# An antibody Fv against a Treponema DUF4406 domain

The target was a DUF4406 domain-containing protein from an uncultured *Treponema* species: MTEKGRKKRVYISGQITGLDEREYRAFFNKAEDVLRQFGYEPINPTALDETENTEHWSWHDYMKRDIKLLCGCDYIYLLPNWRNSKGAKFEYMIADMLQIPCLNLQDIQEATE

The starting Fv had these sequences: VH: EVKLHQSGAELVNPGASVKISCKAPGYSLDMDNFEWVKQRPGHGLEWIGEIDTDFGFSNYNEKFKDKATFTADTSSNTAYMQLSSLTSDDSAVYYCAKLDEPYWGQGTTVTVSS VL: DIELTQSPSSMYASLGERVTITCKASQDILFELNWFQQKPGKSPKTLIYHASKRADGVPSRFSGSGSGQDYSLIISSLEFEDMGIYYCLQLVGPNITFGGGTKLELK

Predicted structure:
């Protein structure tokens, strides 16, 4: 398949700490659904917790895993609540430093013309 | 009542620098997400950037990355913005704000003379 | 950047009139929208944050509503001191952006 056939990978960044599981999953899963609808490959860190043994993970263990995921992505997508989250703010700083662009819905709509 | 107190007006020469302070009340423990805003007639409001001093997070509008530098002193509950290499385009009223509590400073007028 | 389009850009209204100002975002901003007022020669004062929460000391005649991309500021009964310029702002994008403002003048 041509490189046009490879989906762009988009890391979803937002608040987890301070929300209950139902709340943050709703935000992350909605973003995942929208990104898939527009032809992206979403990278949803909250989905990976279901497949990994994270029972004894510290905040730093999650951050290390999540930073690795971000580094493999073409874009970062910031959930509306991202400014409330240390983790999301660090992820945005890393993305900015590494020149991983922030994806917004206006750019998505224009790209799908 | 003003909840964020900014330093006074500045009259400065082109090419100089200026440092504006923004002090939060002493009982405020949230030094996160201090926003800086520029206002000029005919240009509306422009967001310069933000600082969260607890984690060293600074996020700058690209237009201001080479103009503004944010620092803070959590022991005095004070955020700072330094503007460098001043030109006449930098003459404006500058505000600090905490949009989550939500408060605005009284503004600091910077005038760059000829 | 997330664009905010305010309507109207200016208006005249009479004392006691109900005033509605709108702000349309270029994408879903999930209630992360504030309204503030700036009177001539004064600093901004926040009226509404998180789309509908009234800031401390703001009269009850001010209210906010909306969701998704469409938000409104409502003044239920206009008073003389309400003259000024009203702005919206959003807190979702990496850059905070402002609406163009709505100038409210009394007849």
């Amino acid at each position: 398949m041509t490189e046009k056939g490879r989906k762009k990978r988009v890391y979803i960044s937002g608040q987890i700490t301070g929300l209950d599981e139902r709340e943050y999953r709703a935000f992350f899963n909605k973003a995942e659904d929208v990104l898939r609808q527009f032809g992206y490959e979403p990278i949803n860190p909250t989905a990976l917790d279901e497949t990994e043994n994270t029972e004894h993970w510290s905040w730093h263990d999650y951050m290390k895993r999540d930073i690795k995921l971000l580094c493999g992505c073409d874009y970062i997508y910031l959930l509306p609540n991202w400014r409330n989250s240390k983790g999301a703010k660090f992820e945005y700083m890393i993305a900015d430093m590494l020149q991983i662009p922030c994806l917004n819905l206006q750019d998505i709509q224009e790209a799908t013309e | 009542e003003v909840k964020l107190h900014q330093s006074g007006a500045e009259l400065v020469n082109p090419g100089a620098s200026v440092k504006i302070s923004c002090k939060a009340p002493g009982y405020s423990l949230d030094m996160d997400n201090f926003e800086w805003v520029k206002q000029r007639p005919g240009h509306g409001l422009e967001w310069i950037g933000e600082i969260d001093t607890d984690f060293g997070f600074s996020n700058y509008n690209e237009k201001f990355k080479d103009k503004a530098t944010f620092t803070a002193d959590t022991s005095s509950n004070t955020a700072y913005m330094q503007l460098s290499s001043l030109t006449s385009d930098d003459s404006a009223v500058y505000y600090c704000a905490k949009l989550d509590e939500p408060y605005w400073g009284q503004g600091t007028t910077v005038t760059v003379s000829s | 950047d997330i664009e905010l389009t305010q309507s109207p850009s200016s208006m005249y209204a009479s004392l006691g009139e109900r005033v509605t100002i709108t702000c349309k975002a270029s994408q879903d901003i999930l209630f992360e929208l504030n309204w503030f007022q700036q009177k001539p020669g004064k600093s901004p004062k926040t009226l509404i944050y998180h789309a509908s929460k009234r800031a401390d000391g703001v009269p009850s005649r001010f209210s906010g509503s909306g969701s998704g991309q469409d938000y409104s500021l409502i003044i239920s009964s206009l008073e003389f001191e309400d003259m000024g310029i009203y702005y919206c702002l959003q807190l979702v994008g990496p850059n905070i952006t402002f609406g163009g403002g709505t100038k409210l003048e009394l007849k």

The site comprised the Leu78–Asn84 segment, a helical face running from Lys86 to Asp96, and outlying residues including Phe27 and Cys102. Initially, CDR-H2 covered the helical face, CDR-L1 lay against Phe27 and Pro80, and CDR-L3 hydrogen-bonded through its backbone to Trp82 and Arg83.

Binder residues are prefixed VH or VL and numbered sequentially along each chain; unprefixed residues are the target's. All structures were modelled, and every outcome is a prediction drawn from them, not a measurement. Each step was compared with the reference, the best design up to that point.

## The surroundings of Pro80 and Arg83

The first substitution, VL V92A, was predicted to improve binding greatly and became the reference. Alanine preserved valine's packing on Pro80 and backbone hydrogen bond to Trp82. VH Asp54 gained a salt bridge to Lys86 and VL Glu32 a hydrogen bond to Asn84, while VH Asn33 lost its bond to Arg83. The smaller side chain may have let the loop settle more comfortably.

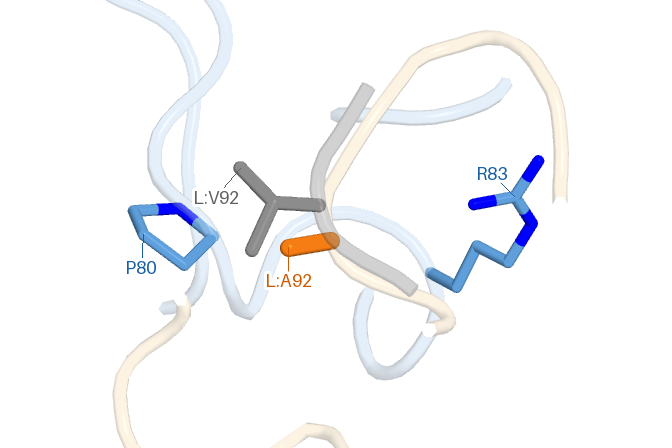
VL V92A near Pro80 and Arg83, with the old side chain gray, the new one orange and target residues blue. Here and below, any dashes link polar atoms that lie close in one sampled model; only those that persist from model to model count as bonds in the text.

VH E50Y+F55E with VL L91Y ranked far worse. VH Tyr50 replaced a salt bridge to Arg83 with packing, although VH Glu35 formed a new bridge. VH Glu55 retained only Lys86 from phenylalanine's contacts with Lys86, Lys89 and Phe90, and VL residues 91 and 93 lost their backbone bonds to Arg83. Any of these losses could have contributed.

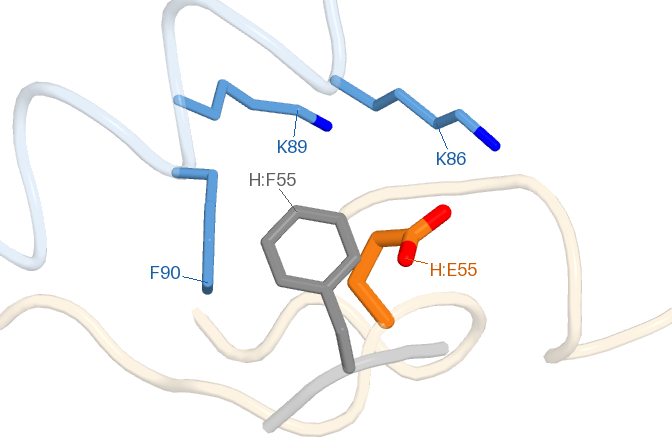
VH F55E beside Lys86, Lys89 and Phe90.

VL I96M was predicted to be tolerated, without displacing the reference. Methionine packed against Arg83 as isoleucine had, suggesting that either aliphatic shape could serve.

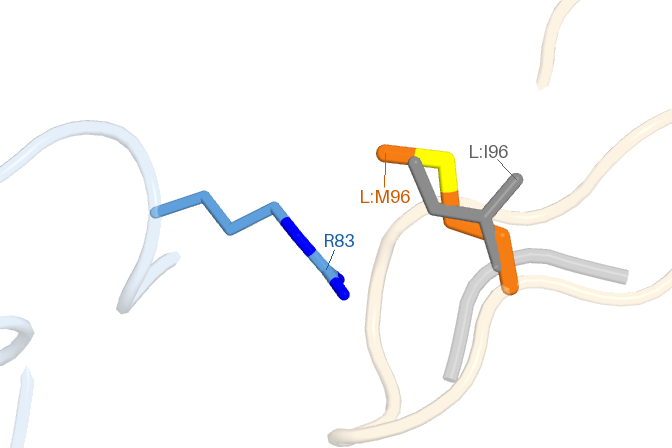
VL I96M beside Arg83.

With VL A92Y, the modelled interface deteriorated sharply. Tyrosine added packing on Leu78 and Trp82 and a hydrogen bond to the Leu78 backbone. However, VL Leu30 left Phe27, and VL Glu32 exchanged its Pro80 and Asn84 contacts for a bond to Asn81. The ring probably made room for itself at CDR-L1's expense.

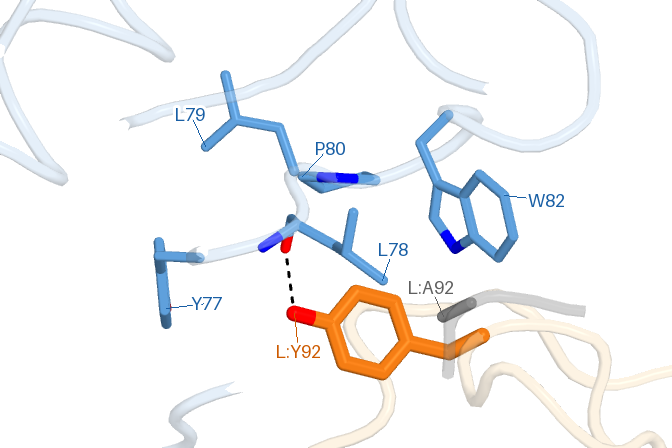
VL A92Y near Leu78, Pro80 and Trp82.

VH F57Y with VL A92L+P94T also ranked worse. VH Tyr57 hydrogen-bonded to Asp96 but gave up packing on Trp82, Lys89 and Tyr92. VL Leu92 lost Pro80, and VL Thr94 lost proline's contacts with Leu78 and Cys102. Reduced nonpolar packing was a plausible cause, though no substitution was isolated.

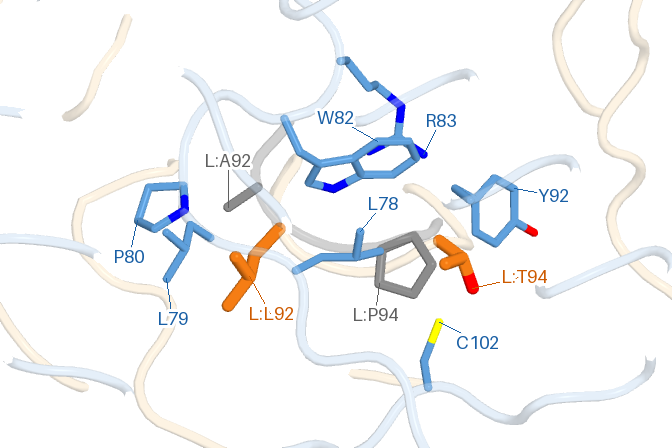
VL A92L+P94T near Leu78, Pro80, Tyr92 and Cys102.

## The helical face and Asn84

VH G56S left predicted binding essentially unchanged and was not retained. Glycine had only grazed Met93, and serine made no consistent contact. The bridge from VH Asp54 to Lys86 disappeared and VH Asn59 gained a hydrogen bond to Tyr92, with no net effect.

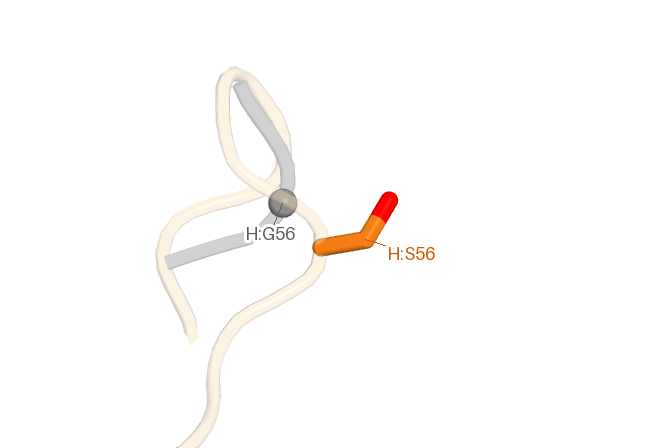
VH G56S, with no target residue close enough to be drawn.

VH D52N was predicted to impair binding. The neutral amide lost aspartate's salt bridge and scarcely reached Lys89, which also lost its hydrogen bond from VH Asn33. A new bridge from VH Asp32 apparently did not compensate for leaving this position disengaged.

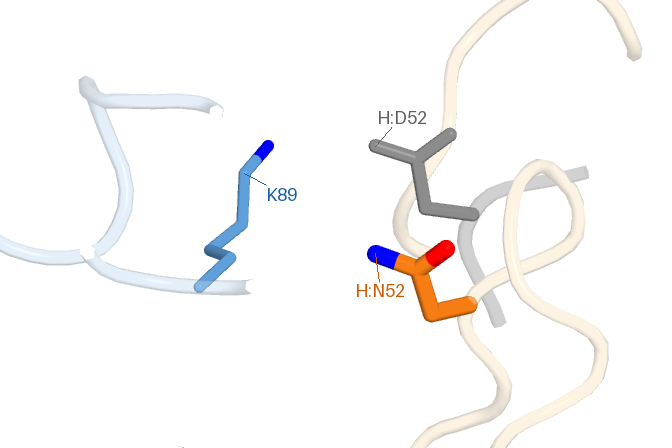
VH D52N beside Lys89.

VH D100Q with VL L91T+N95A ranked better and became the reference. Aspartate had made no lasting contact, whereas the longer glutamine packed on Arg83 and hydrogen-bonded to Asn84. VL residue 91 kept its backbone bond to Arg83, and VL residue 95 remained marginal. Glutamine's reach was the likeliest explanation, although it was not tested alone.

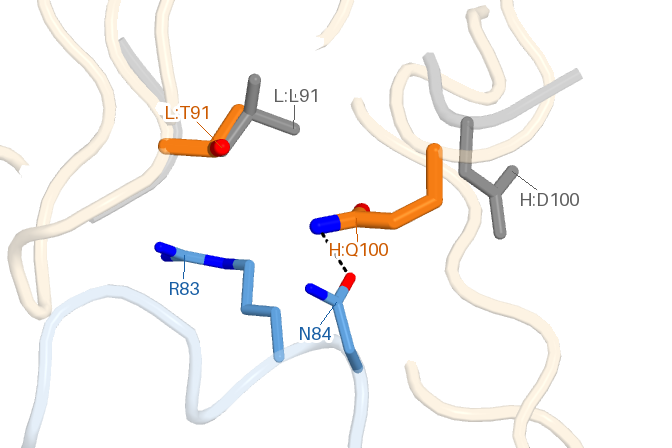
VL L91T and VH D100Q near Arg83 and Asn84.

The modelled interface improved again with VH D52L+F55I, which was carried forward. Leucine traded the Lys89 salt bridge for packing, while isoleucine added Lys89 to phenylalanine's contacts with Lys86, Phe90 and Met93. VH Asp54 now paired with Lys89, and VH Asn33 regained the Arg83 backbone. Charge at VH position 52 thus seemed dispensable when the lysine's hydrocarbon stem was covered and another carboxylate met its tip.

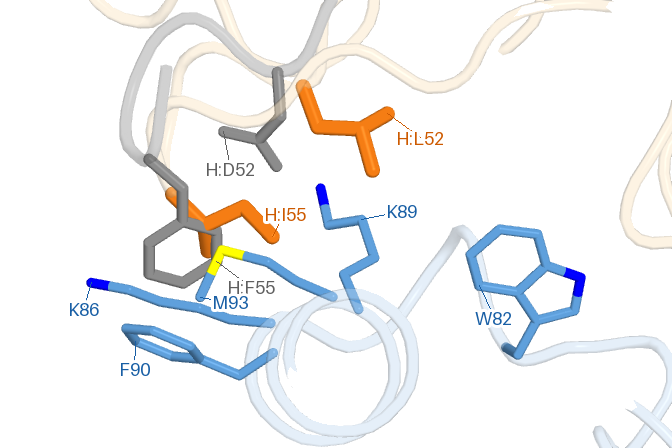
VH D52L+F55I against Lys86, Lys89, Phe90 and Met93.

## Polar contacts with Arg83 and Lys89

VH D54L with VL G93L was predicted to be severely damaging. The complex could not be modelled reliably, so the new contacts were unknown. Leucine could not reproduce aspartate's bridge to Lys89, and a side chain replacing the glycine may have crowded the backbone bond to Arg83.

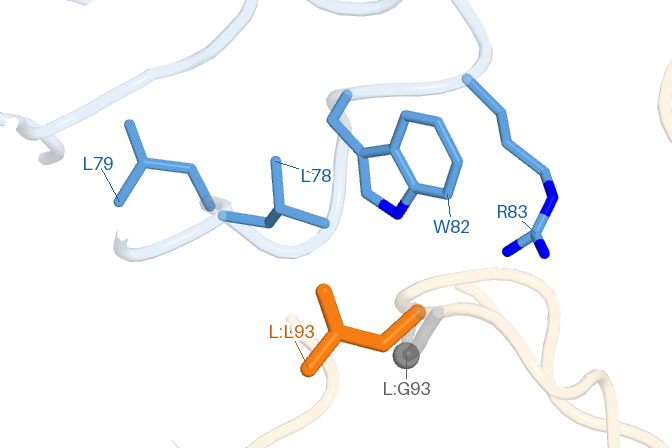
VL G93L near Leu78, Trp82 and Arg83, with the variant laid onto the reference pose.

VH E50Y+Q100N with VL A95V ranked far below the reference. Tyrosine again removed the Arg83 salt bridge, and the shorter VH Asn100 kept glutamine's bond to the Arg83 backbone but missed Asn84. VL Val95 stayed peripheral. VH Leu52 and VH Asp54 also lost Lys89, suggesting a wider loosening of the heavy chain's hold.

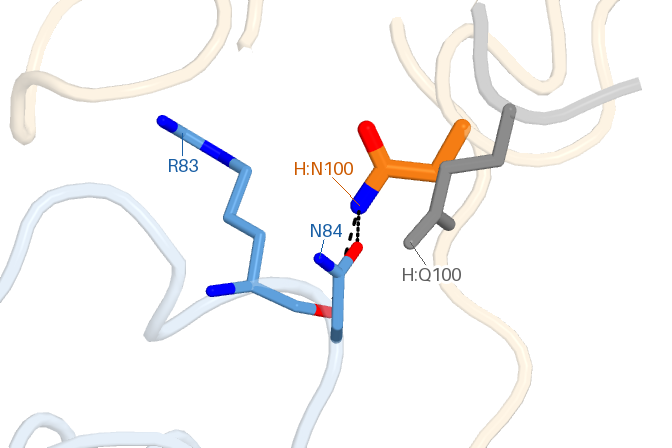
VH Q100N beside Arg83 and Asn84.

A large deterioration was also predicted for VH E50D+D54Y with VL E32G. VH Asp50 still bridged to Arg83, but VH Tyr54 exchanged the Lys89 bridge for contacts with Lys86. VL Gly32, lacking a side chain, surrendered packing on Pro80 and Asn81 and the bond to Asn84. Retaining an acid at VH position 50 was evidently not sufficient.

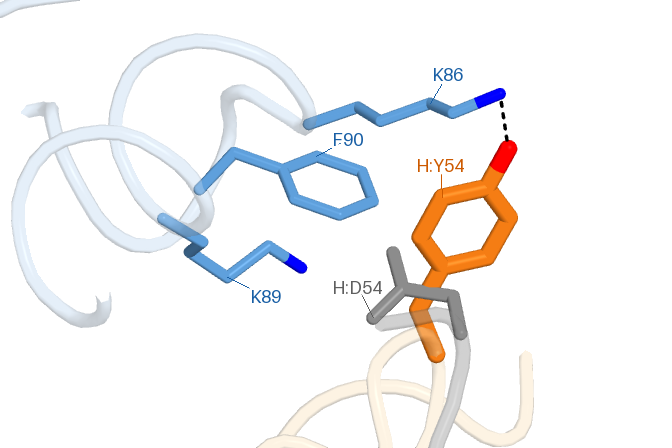
VH D54Y near Lys86, Lys89 and Phe90.

## The light-chain loops and Tyr92

VL I29M made no appreciable difference to the ranking and was set aside. Both side chains merely brushed Pro80, consistent with a minor role at the interface.

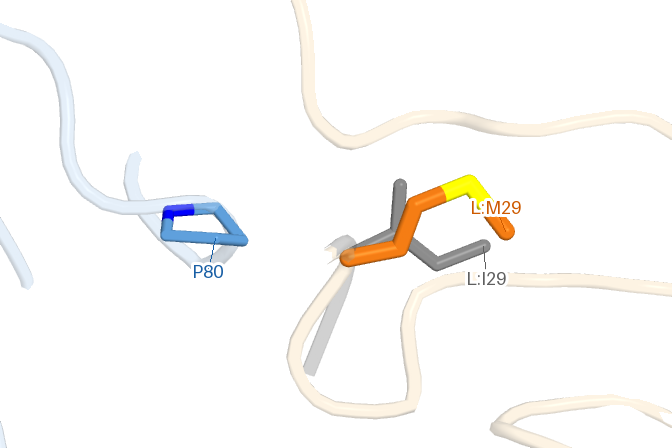
VL I29M near Pro80.

VL T91I+P94E was predicted to be tolerated, and the reference stood. Both positions kept their backbone bonds to Arg83, which need no particular side chain. Glutamate lost Leu78 but still packed on Tyr92 and Cys102, and its new hydrogen bond to Tyr92 perhaps offset the loss.

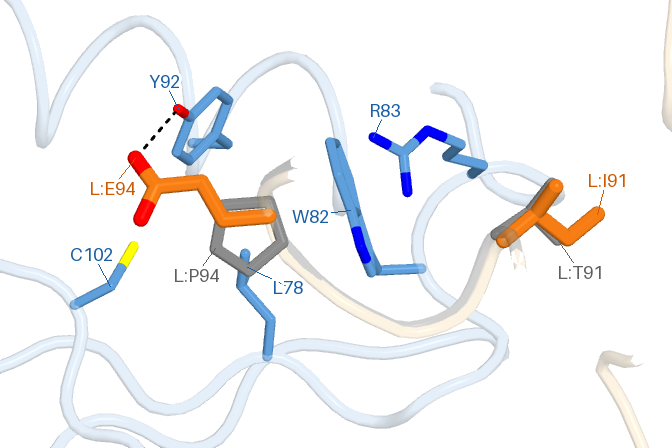
VL T91I+P94E near Leu78, Arg83, Tyr92 and Cys102.

VH I55F with VL T91W+P94M was predicted to impair binding. Phenylalanine touched the same residues as isoleucine, tryptophan added packing on Arg83 and Asn84, and methionine lost Leu78. Elsewhere, the bonds from VH Asn33 to Arg83, VH Asp54 to Lys89 and VL Ser26 to Gln106 disappeared. The added bulk may have shifted the Fv.

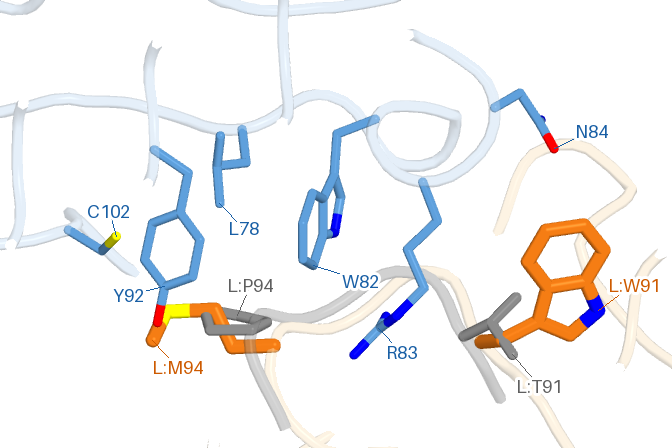
VL T91W+P94M near Leu78, Arg83, Asn84 and Tyr92.

VH N59I ranked level with the reference and was not adopted. Isoleucine packed on Tyr92 without asparagine's hydrogen bond, suggesting that this bond contributed little. Contacts also lost by VH Gln100 and VL Pro94 carried no evident cost, which the model left unexplained.

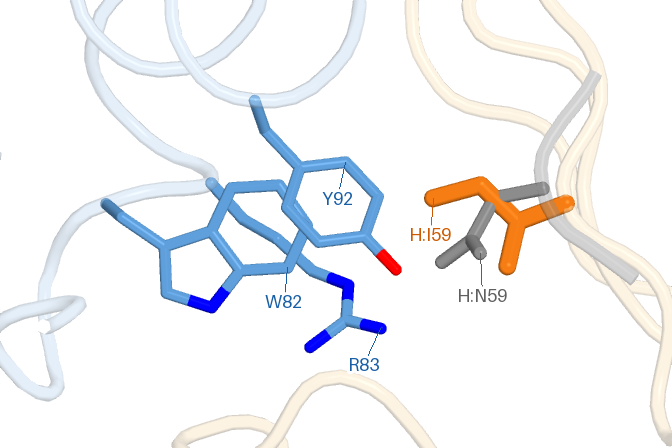
VH N59I near Trp82, Arg83 and Tyr92.

## The interface as a whole

The best design combined VH D52L+F55I+D100Q with VL L91T+V92A+N95A. It ranked far better than the starting Fv, and its interface was modelled with confidence.

Its sequences were: VH: EVKLHQSGAELVNPGASVKISCKAPGYSLDMDNFEWVKQRPGHGLEWIGEILTDIGFSNYNEKFKDKATFTADTSSNTAYMQLSSLTSDDSAVYYCAKLQEPYWGQGTTVTVSS VL: DIELTQSPSSMYASLGERVTITCKASQDILFELNWFQQKPGKSPKTLIYHASKRADGVPSRFSGSGSGQDYSLIISSLEFEDMGIYYCLQTAGPAITFGGGTKLELK

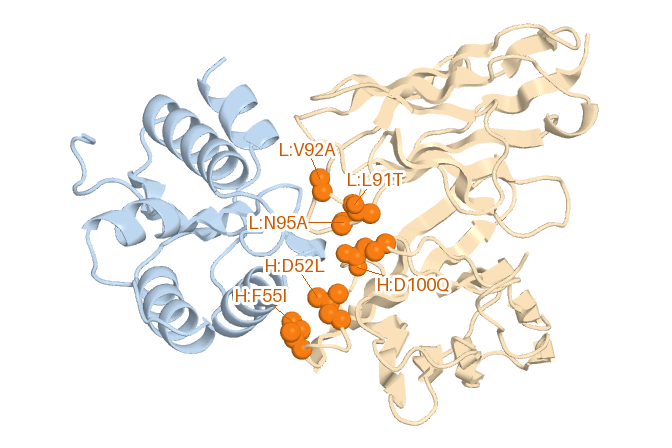
The final complex, with the target pale blue, the binder pale orange and side chains differing from the start as orange spheres.

The predictions favored surrounding Arg83 with an acid at VH 50, backbone hydrogen bonds from CDR-L3, and a glutamine at VH 100 long enough to reach Asn84. Beside Pro80 they favored a small residue at VL 92, the only gain traced to a single substitution, with VL Leu30 and VL Glu32 alongside. On the helical face they favored aliphatic residues at VH 52 and 55, an acid at VH 54 for Lys89, and phenylalanine at VH 57 against Tyr92 and Met93.

VH 56 and 59 and VL 29 and 96 tolerated the alternatives tried. The predictions argued most directly against tyrosine at VL 92 and asparagine at VH 52. On evidence from combined substitutions only, they also discouraged aromatics at VH 50 and VL 91, loss of the acids at VH 54 and VL 32, and bulk in place of VL Gly93.